Side-chain changes in a minibinder against a Rhizophagus clarus Myb/SANT-like protein

The target is a Myb/SANT-like DNA-binding domain-containing protein from the fungus Rhizophagus clarus, and the sequence used here may be a single domain of it. Its binding site combines a helical surface with an adjoining loop.

Target sequence: MANNQVIQVLNPHEPVAEWPDDIALTLIEQRRRHHQLFKDNTHHSDLWTRIANYIRHHHQYEILAKQCQVKWYSLKRGYKNLKRLLSRDPDADGYELRSPNWHDRKFYNELSDEFWL

Starting binder, 69 residues: SRYISEERLASMTPGQRREVMEWARDVLEDIKEMVEDDGATPDEAIAEVAGEDPDVLGLALQLFDREQQ

Structure prediction before any mutation:
């Protein structure tokens, strides 16, 4: 008898998800589709659960609600940071970033409608 | 210290301080949204923004802690 039992302790505050591009795009579209509900509702954890369930079912991809929330904030930060950089006054005595972390900026155009505002 | 130092701020021009403040306020708003709307602890929210520029992050954290008083 083979024993393949693996005991796994999941901590929802330790996000280690990788985000293939097609799954990240689905996250953005699902957040867009749910925006009015996010705006009208203070119980966002249920909305993130719905989005995680959709991704899991649609892509057959294991993802947690917290991982979706974390990725969404990362995408927004990447967009906002790049937008600010592109809009800087080149003649101003501007602040030079010492350690920018803008790895998620590839979705700049996808987020340019700023639907979350 | 996780805050931006007074010496570092004094080394900036007024324009540089204005810019770093604007960046810091954007980060502050993200921290507040995570804590207030999504139920994160302050430590969890800070972990999510830990990759921001050190001056920006330090100033955002000072502003966040000041608002908690």
């Amino acid at each position: 008898m083979a024993n393949n039992q693996v005991i796994q302790v999941l901590n929802p505050h330790e996000p280690v998800a990788e985000w293939p591009d097609d799954i990240a795009l689905t996250l953005i579209e699902q957040r867009r589709r749910h925006h009015q509900l996010f705006k009208d509702n203070t119980h966002h954890s249920d909305l993130w659960t719905r989005i995680a369930n959709y991704i899991r079912h649609h892509h057959q991809y294991e993802i947690l609600a917290k991982q979706c929330q974390v990725k969404w904030y990362s995408l927004k930060r990447g967009y906002k940071n790049l937008k600010r950089l592109l809009s800087r006054d080149p003649d101003a005595d501007g602040y030079e970033l010492r350690s920018p972390n803008w790895h998620d900026r590839k979705f700049y155009n996808e987020l340019s409608d700023e639907f979350w505002l | 210290s996780r805050y931006i130092s007074e010496e570092r701020l004094a080394s900036m021009t007024p324009g540089q301080r204005r810019e770093v403040m604007e960046w810091a306020r954007d980060v502050l708003e993200d921290i507040k949204e995570m804590v207030e709307d999504d139920g994160a602890t302050p430590d969890e929210a800070i972990a999510e923004v830990a990759g921001e520029d050190p001056d920006v992050l330090g100033l955002a954290l000072q502003l966040f802690d000041r608002e908690q008083q």

The binder's second helix lies along the target from Gln69 to Arg88 and reaches the target loop containing Tyr95, Leu97 and Arg98. All structures here are computed, and each effect comes from comparing predicted interfaces, not from measurement. Every variant is made from and ranked against the best design so far, called the reference.

1. Following M34W+D38I, the binder is predicted to bind about as strongly as before. Its Trp34 keeps methionine's contact with target Tyr73 and adds Leu10 and Val70. Binder Ile38 trades aspartate's hydrogen bonds to target His44, Gln69 and Tyr73 for packing on Gln69, Val70 and Tyr73. Gains and losses may cancel, and the start remains the reference.

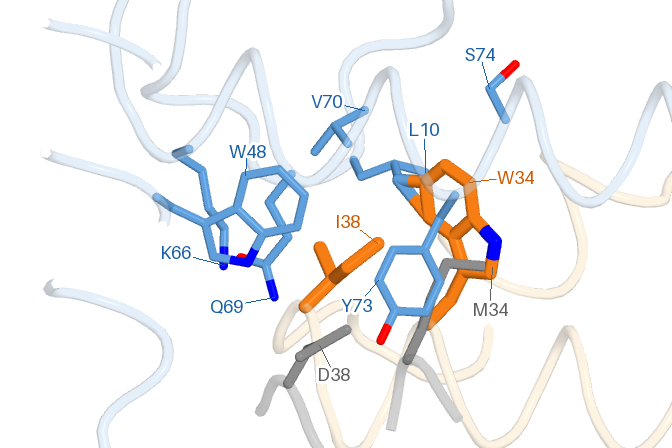
M34W and D38I near target Leu10, Gln69, Val70 and Tyr73, with old side chains gray, new ones orange and target residues blue. The close-ups each come from a single predicted structure, whose polar contacts are dashed; the text follows the consensus of the predictions, so the two can differ.

2. With D30T, the modelled binder grips the target worse. Its Asp30, on helix 2, forms a salt bridge with target Lys80, whereas the neutral threonine only rests against target Arg77. The pose shifts and binder Met12, Gln16 and Val20 leave target Tyr95, so the cost may extend beyond the lost charge pair.

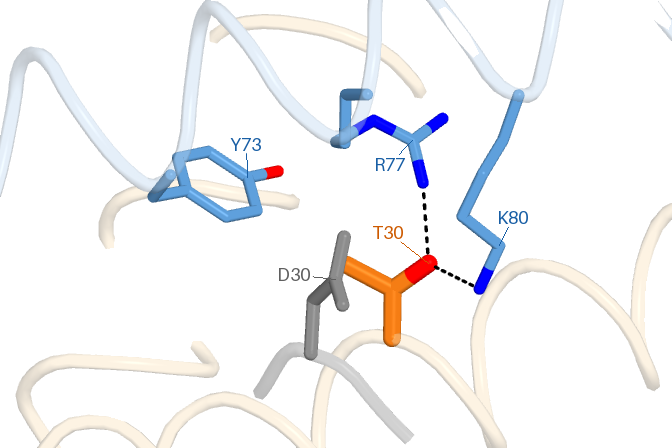
D30T beside target Tyr73, Arg77 and Lys80.

3. If W23S+D30T were made, binding would probably be compromised. In the reference, binder Trp23 on helix 2 covers target Asn81, Arg84 and Leu97, and binder Asp30 pairs with target Lys80. The variant lacks both the ring and the charge, but it cannot be placed reliably, so its contacts are unknown.

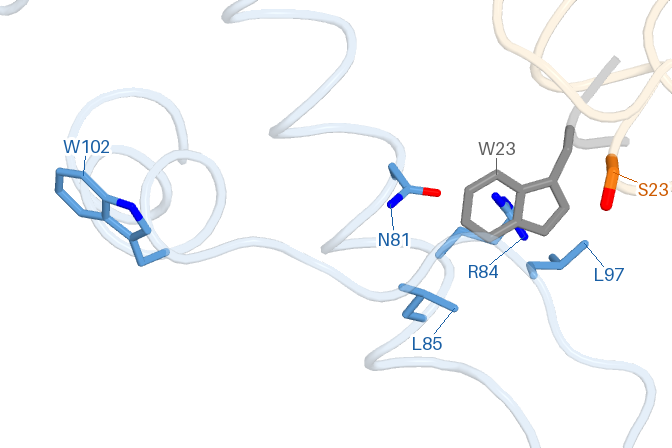
W23S with target Asn81, Arg84, Leu85 and Leu97.

4. Applied to this binder, D26I+D55F is predicted to be detrimental. On helix 2, Ile26 still touches target Arg84 but cannot form aspartate's salt bridge. On helix 4, Phe55 only grazes target Tyr95, giving up a hydrogen bond to it and a salt bridge to target Arg98. The binder shifts, and either missing acid could be responsible.

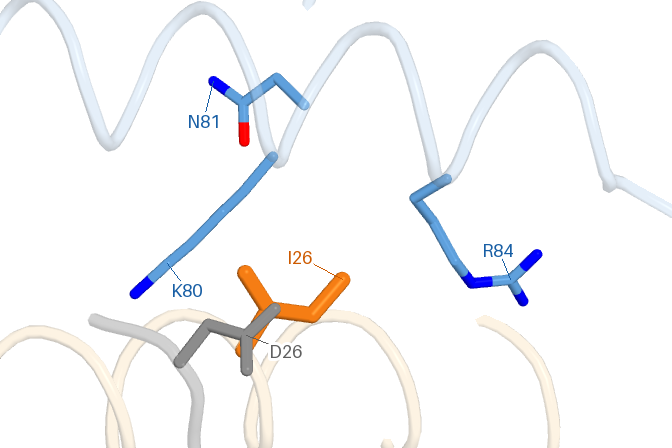
D26I next to target Lys80, Asn81 and Arg84.

5. Following D30P+D53K, predicted binding is far weaker, and no dependable pose emerges. The binder's loop residue Asp53 normally hydrogen-bonds to target Tyr95 and the backbone of Arg98. Lysine would bring positive charge toward that arginine, while proline could distort helix 2 besides removing the bridge to target Lys80. Their effects cannot be separated.

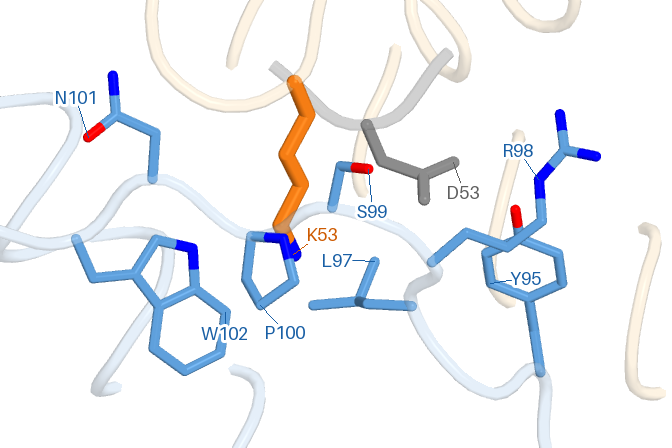
D53K laid onto the earlier design's pose, near target Tyr95, Leu97 and Arg98.

6. With D30T+A40L, the binder is expected to grip the target better. Its Thr30 exchanges the bridge to target Lys80 for packing on Tyr73 and Arg77, and its Asp53 gains a bridge to target Arg98. Comparison with variant 2 points to A40L as the difference. The contacts do not explain why, since this binder loop position merely brushes target Lys66 before and Gln69 after. This variant becomes the reference.

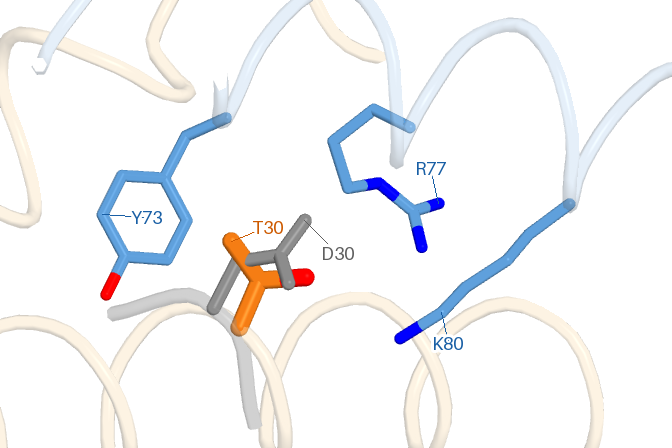
D30T among target Tyr73, Arg77 and Lys80.

7. If R25Q were made, binding would probably be about the same. Neither arginine nor glutamine at this position on binder helix 2 makes a lasting contact with the target, which likely explains the tolerance. The change is not kept.

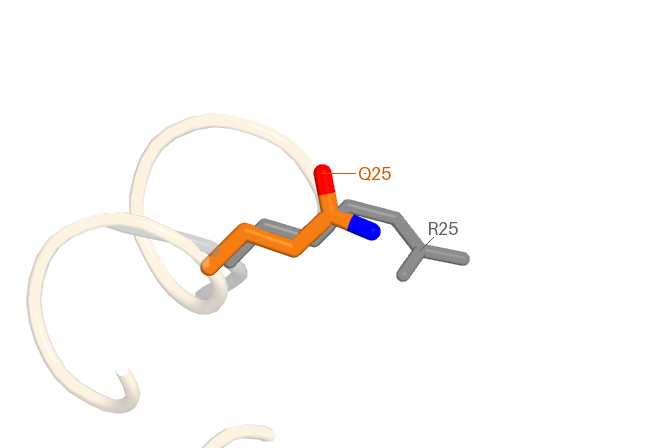
R25Q, with no target residue close enough to draw.

8. E19A+W23Q is predicted to be detrimental to binding. On binder helix 2, Glu19 forms a salt bridge with target Arg88 and a hydrogen bond to the Tyr95 backbone, while Trp23 lies against target Asn81, Arg84, Leu85 and Leu97. Both smaller replacements make only glancing contacts, so the loss could come from either position.

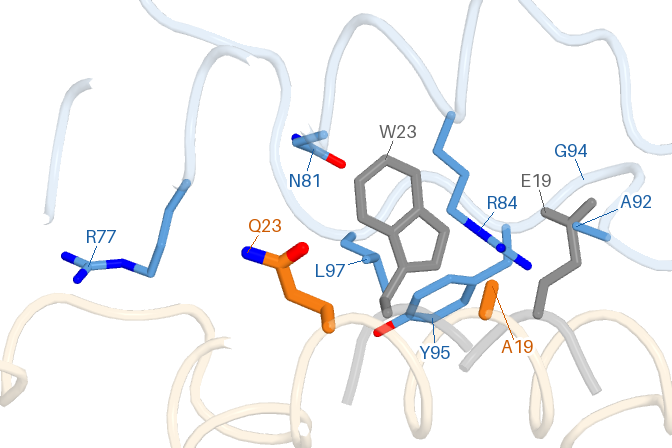
E19A and W23Q near target Asn81, Arg84, Tyr95 and Leu97.

9. Following Q16I, the binder is computed to bind far more weakly. Its Gln16, early in helix 2, sits against target Asp93 and Tyr95, whereas isoleucine meets Ala92 and Tyr95. The pose moves, costing binder Glu19 its bond to the target backbone and binder Asp53 its bridge to target Arg98. A branched, nonpolar side chain seems to fit this target loop poorly.

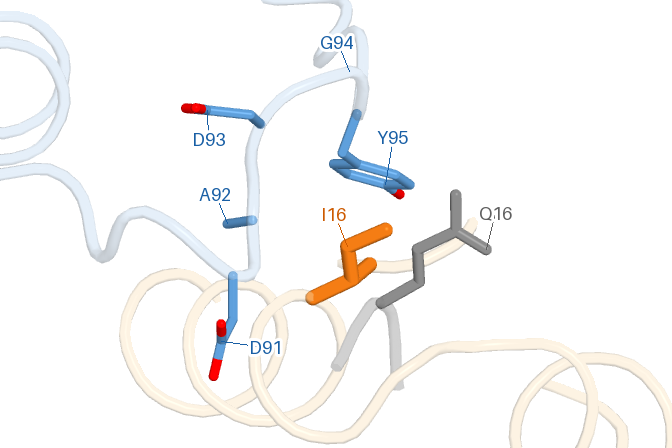
Q16I beside target Ala92, Asp93, Gly94 and Tyr95.

10. With E33Q+D38V, the predicted grip improves. Late in binder helix 2, Gln33 stays on target Tyr73 but loses glutamate's bridge to Lys76. Binder Val38 gives up hydrogen bonds to target His44 and Tyr73 and nestles among Lys66, Gln69, Val70 and Tyr73, a patch that may suit a compact nonpolar group. Binder Asp26 also gains a bridge to target Lys80. Neither change is tested alone, and both enter the reference.

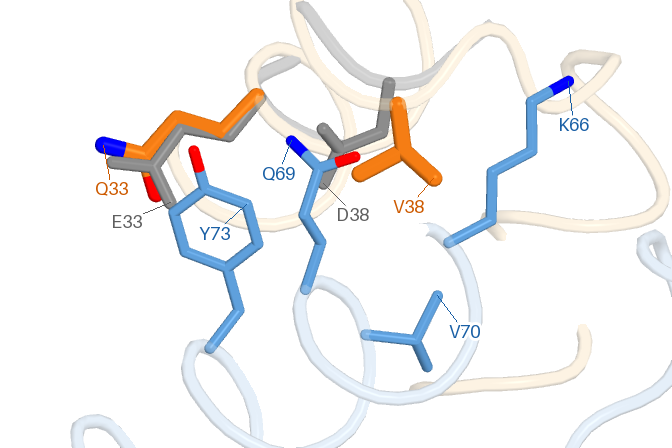
E33Q and D38V near target Lys66, Gln69, Val70 and Tyr73, with the old binder laid onto the new pose.

11. If W23K were made, binding would probably suffer. The binder's tryptophan packs against target Arg84, Leu85 and Leu97, but lysine contacts only Arg98, in a shifted pose that separates binder Met12 from target Tyr95. A positive charge is plausibly unwelcome between these target arginines.

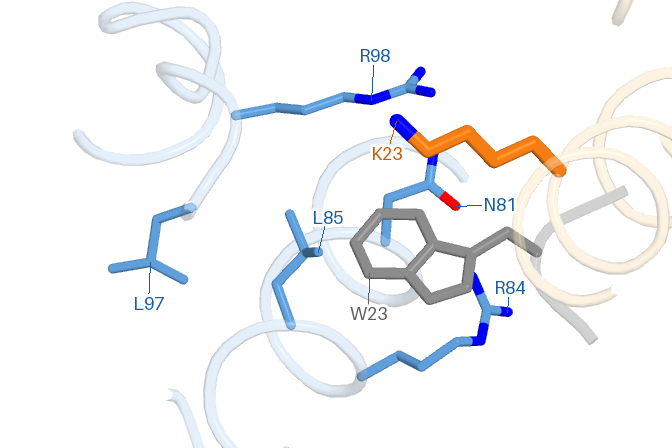
W23K among target Arg84, Leu85, Leu97 and Arg98.

12. Applied to the reference, Q16I+V56L is predicted to be strongly detrimental, with no trustworthy placement of the binder. Its Gln16 had hydrogen-bonded to the backbone of target Gly94, which an isoleucine side chain cannot do. Its Val56, on helix 4, had only skimmed target Tyr95 and Leu97. Variant 9 suggests that Q16I could be enough to cause the drop.

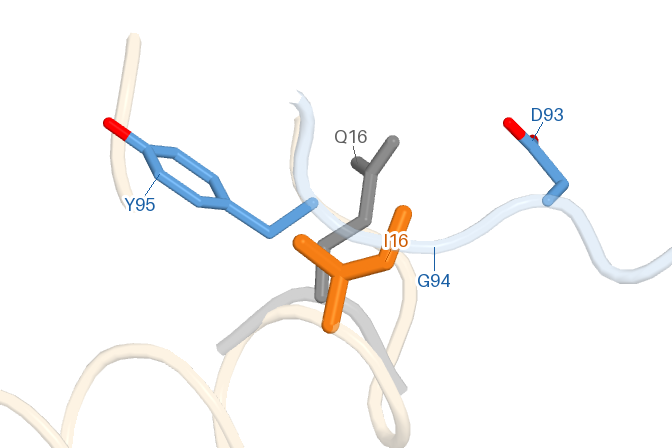
Q16I laid onto the earlier design's pose, beside target Asp93, Gly94 and Tyr95.

13. Following V56F, modelled binding is weaker. Where the binder's valine lightly touches target Tyr95 and Leu97, phenylalanine leans on Arg98. The binder moves, gaining hydrogen bonds to target Asp93 but losing the one to Gly94 and some packing on Tyr95. The ring may be too bulky for the earlier arrangement.

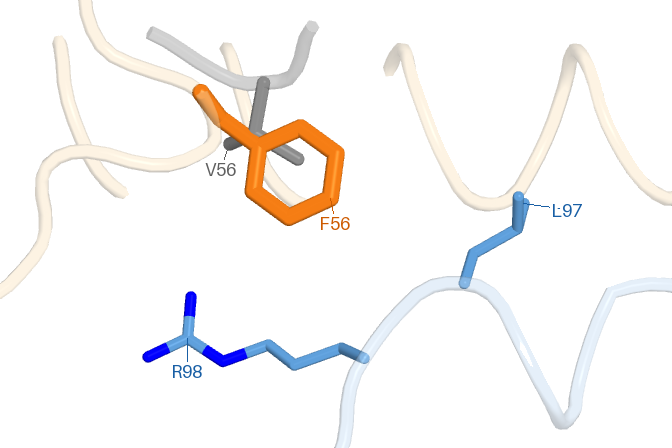
V56F near target Leu97 and Arg98, with the old binder laid onto the new pose.

14. With V38A+E48N, the expected grip is about the same. Binder Ala38 retains only target Gln69 from valine's patch, while Asn48 on binder helix 3 touches target Pro15 and Val70 just as glutamate does. New packing of binder Leu40 on target Lys66 may compensate, and valine's broader contact appears dispensable here. The reference is unchanged.

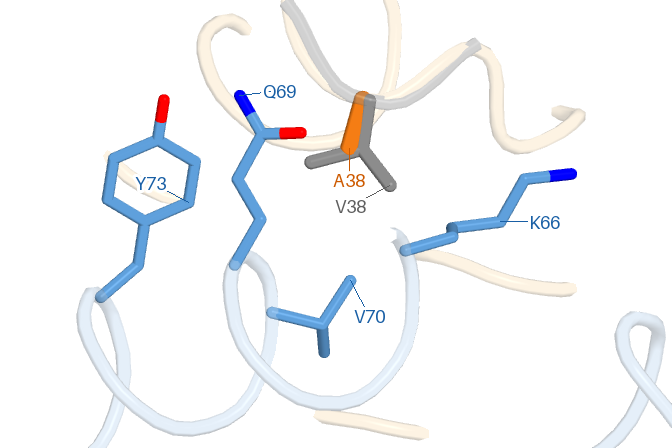
V38A with target Lys66, Gln69, Val70 and Tyr73.

15. If W23D were made, binding would probably be improved. The binder gives up tryptophan's packing on target Arg84, Leu85 and Leu97 and settles into a new pose, where aspartate forms salt bridges with Arg84 and Arg98 and a hydrogen bond with Asn81. Since lysine fares worse in the same background, negative charge is the likely advantage. W23D is carried forward.

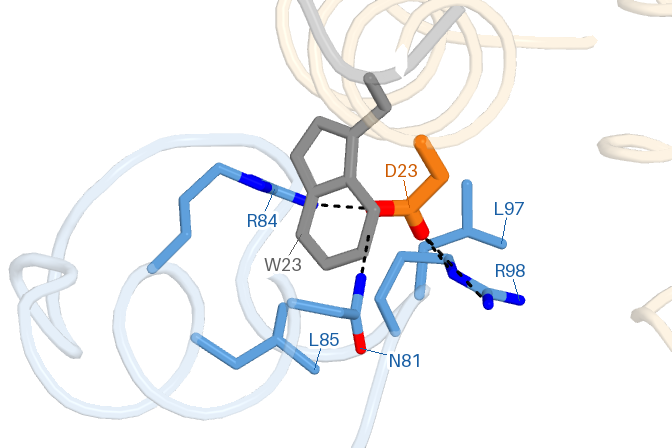
W23D among target Asn81, Arg84, Leu97 and Arg98.

16. Applied to this new reference, E19F is predicted to be beneficial. The binder's glutamate bridges target Arg84 and Arg88, whereas phenylalanine packs against both and against Leu85 and Tyr95 as the pose shifts again. The ring may restore nonpolar contact that left with binder Trp23, and arginine's flat end can stack on aromatic groups. E19F joins the reference.

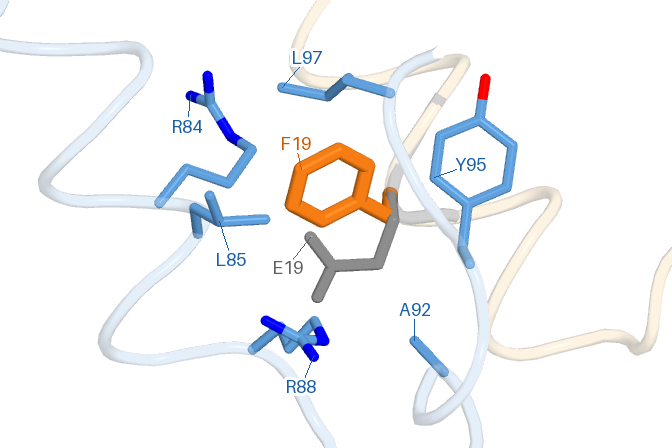
E19F near target Arg84, Leu85, Arg88 and Tyr95, with the old binder laid onto the new pose.

17. Following V38H+E52M, the binder is predicted to bind far more weakly. Its His38 leaves target Val70 and Tyr73 for Trp48 and Ala65 and hydrogen-bonds to Gln69. In a binder loop, Met52 touches target Tyr73 in place of glutamate's salt bridge to Arg77. The pose shifts, and the lost charge pair, the larger histidine or both may be to blame.

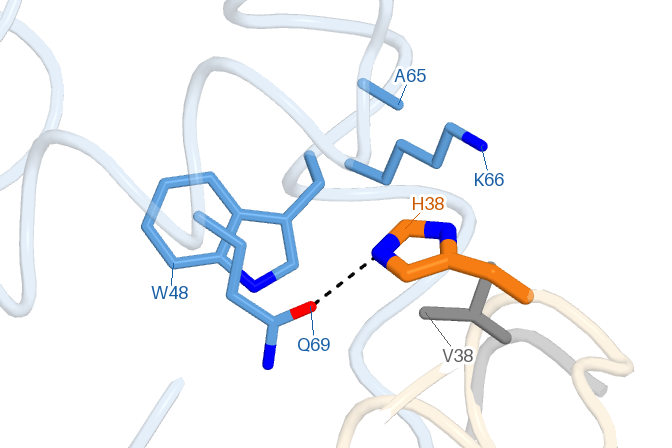
V38H near target Trp48, Ala65, Lys66 and Gln69, with the old binder laid onto the new pose.

18. With D26E, the computed grip is far worse. The charge is unchanged, but the longer binder side chain switches its salt bridge from target Arg84 to Lys80. Binder Asp23 also loses its hydrogen bond to target Asn81, and binder Phe19 its packing on target Arg88. One extra methylene apparently unsettles the neighbouring network, though the contacts only partly explain so large a drop.

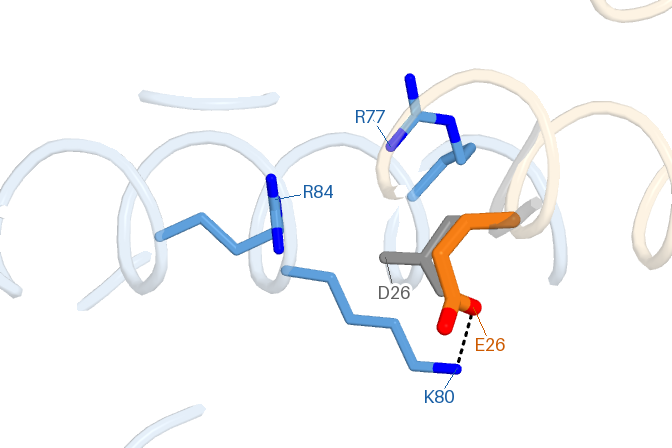
D26E beside target Arg77, Lys80 and Arg84.

The best design overall is variant 16, carrying E19F+W23D+D30T+E33Q+D38V+A40L. It is predicted to bind far better than the start, and its interface is modelled with confidence.

Final sequence: SRYISEERLASMTPGQRRFVMEDARDVLETIKQMVEDVGLTPDEAIAEVAGEDPDVLGLALQLFDREQQ

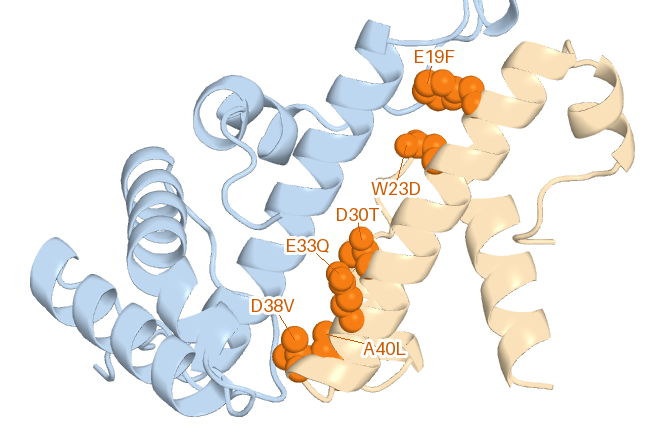
The whole final complex, with the target pale blue, the binder pale orange and side chains that differ from the start as orange spheres.

The predictions favor a binder whose second helix presents short acids to the target's basic centre. Binder Asp23 engages target Arg77, Asn81 and Arg84, and binder Glu22 and Asp26 also pair with that Arg84. Beside these acids, an aromatic ring is favored at binder position 19, against target Leu85, Tyr95 and the nearby arginines, as is glutamine at position 16, against the target loop.

At the other end of the helix, the favored binder meets the patch around target Val70 and Tyr73 with uncharged Gln33, Val38 and loop residue Leu40, although each arrives with a second change and position 38 shows some tolerance. Binder Glu52, Asp53 and Asp55 hold target Arg77, Tyr95 and Arg98, and every paired change that removes one of these acids ranks lower.

The predictions argue against giving the binder isoleucine at 16, lysine at 23, the longer glutamate at 26, phenylalanine at 56, or threonine at 30 without leucine at 40.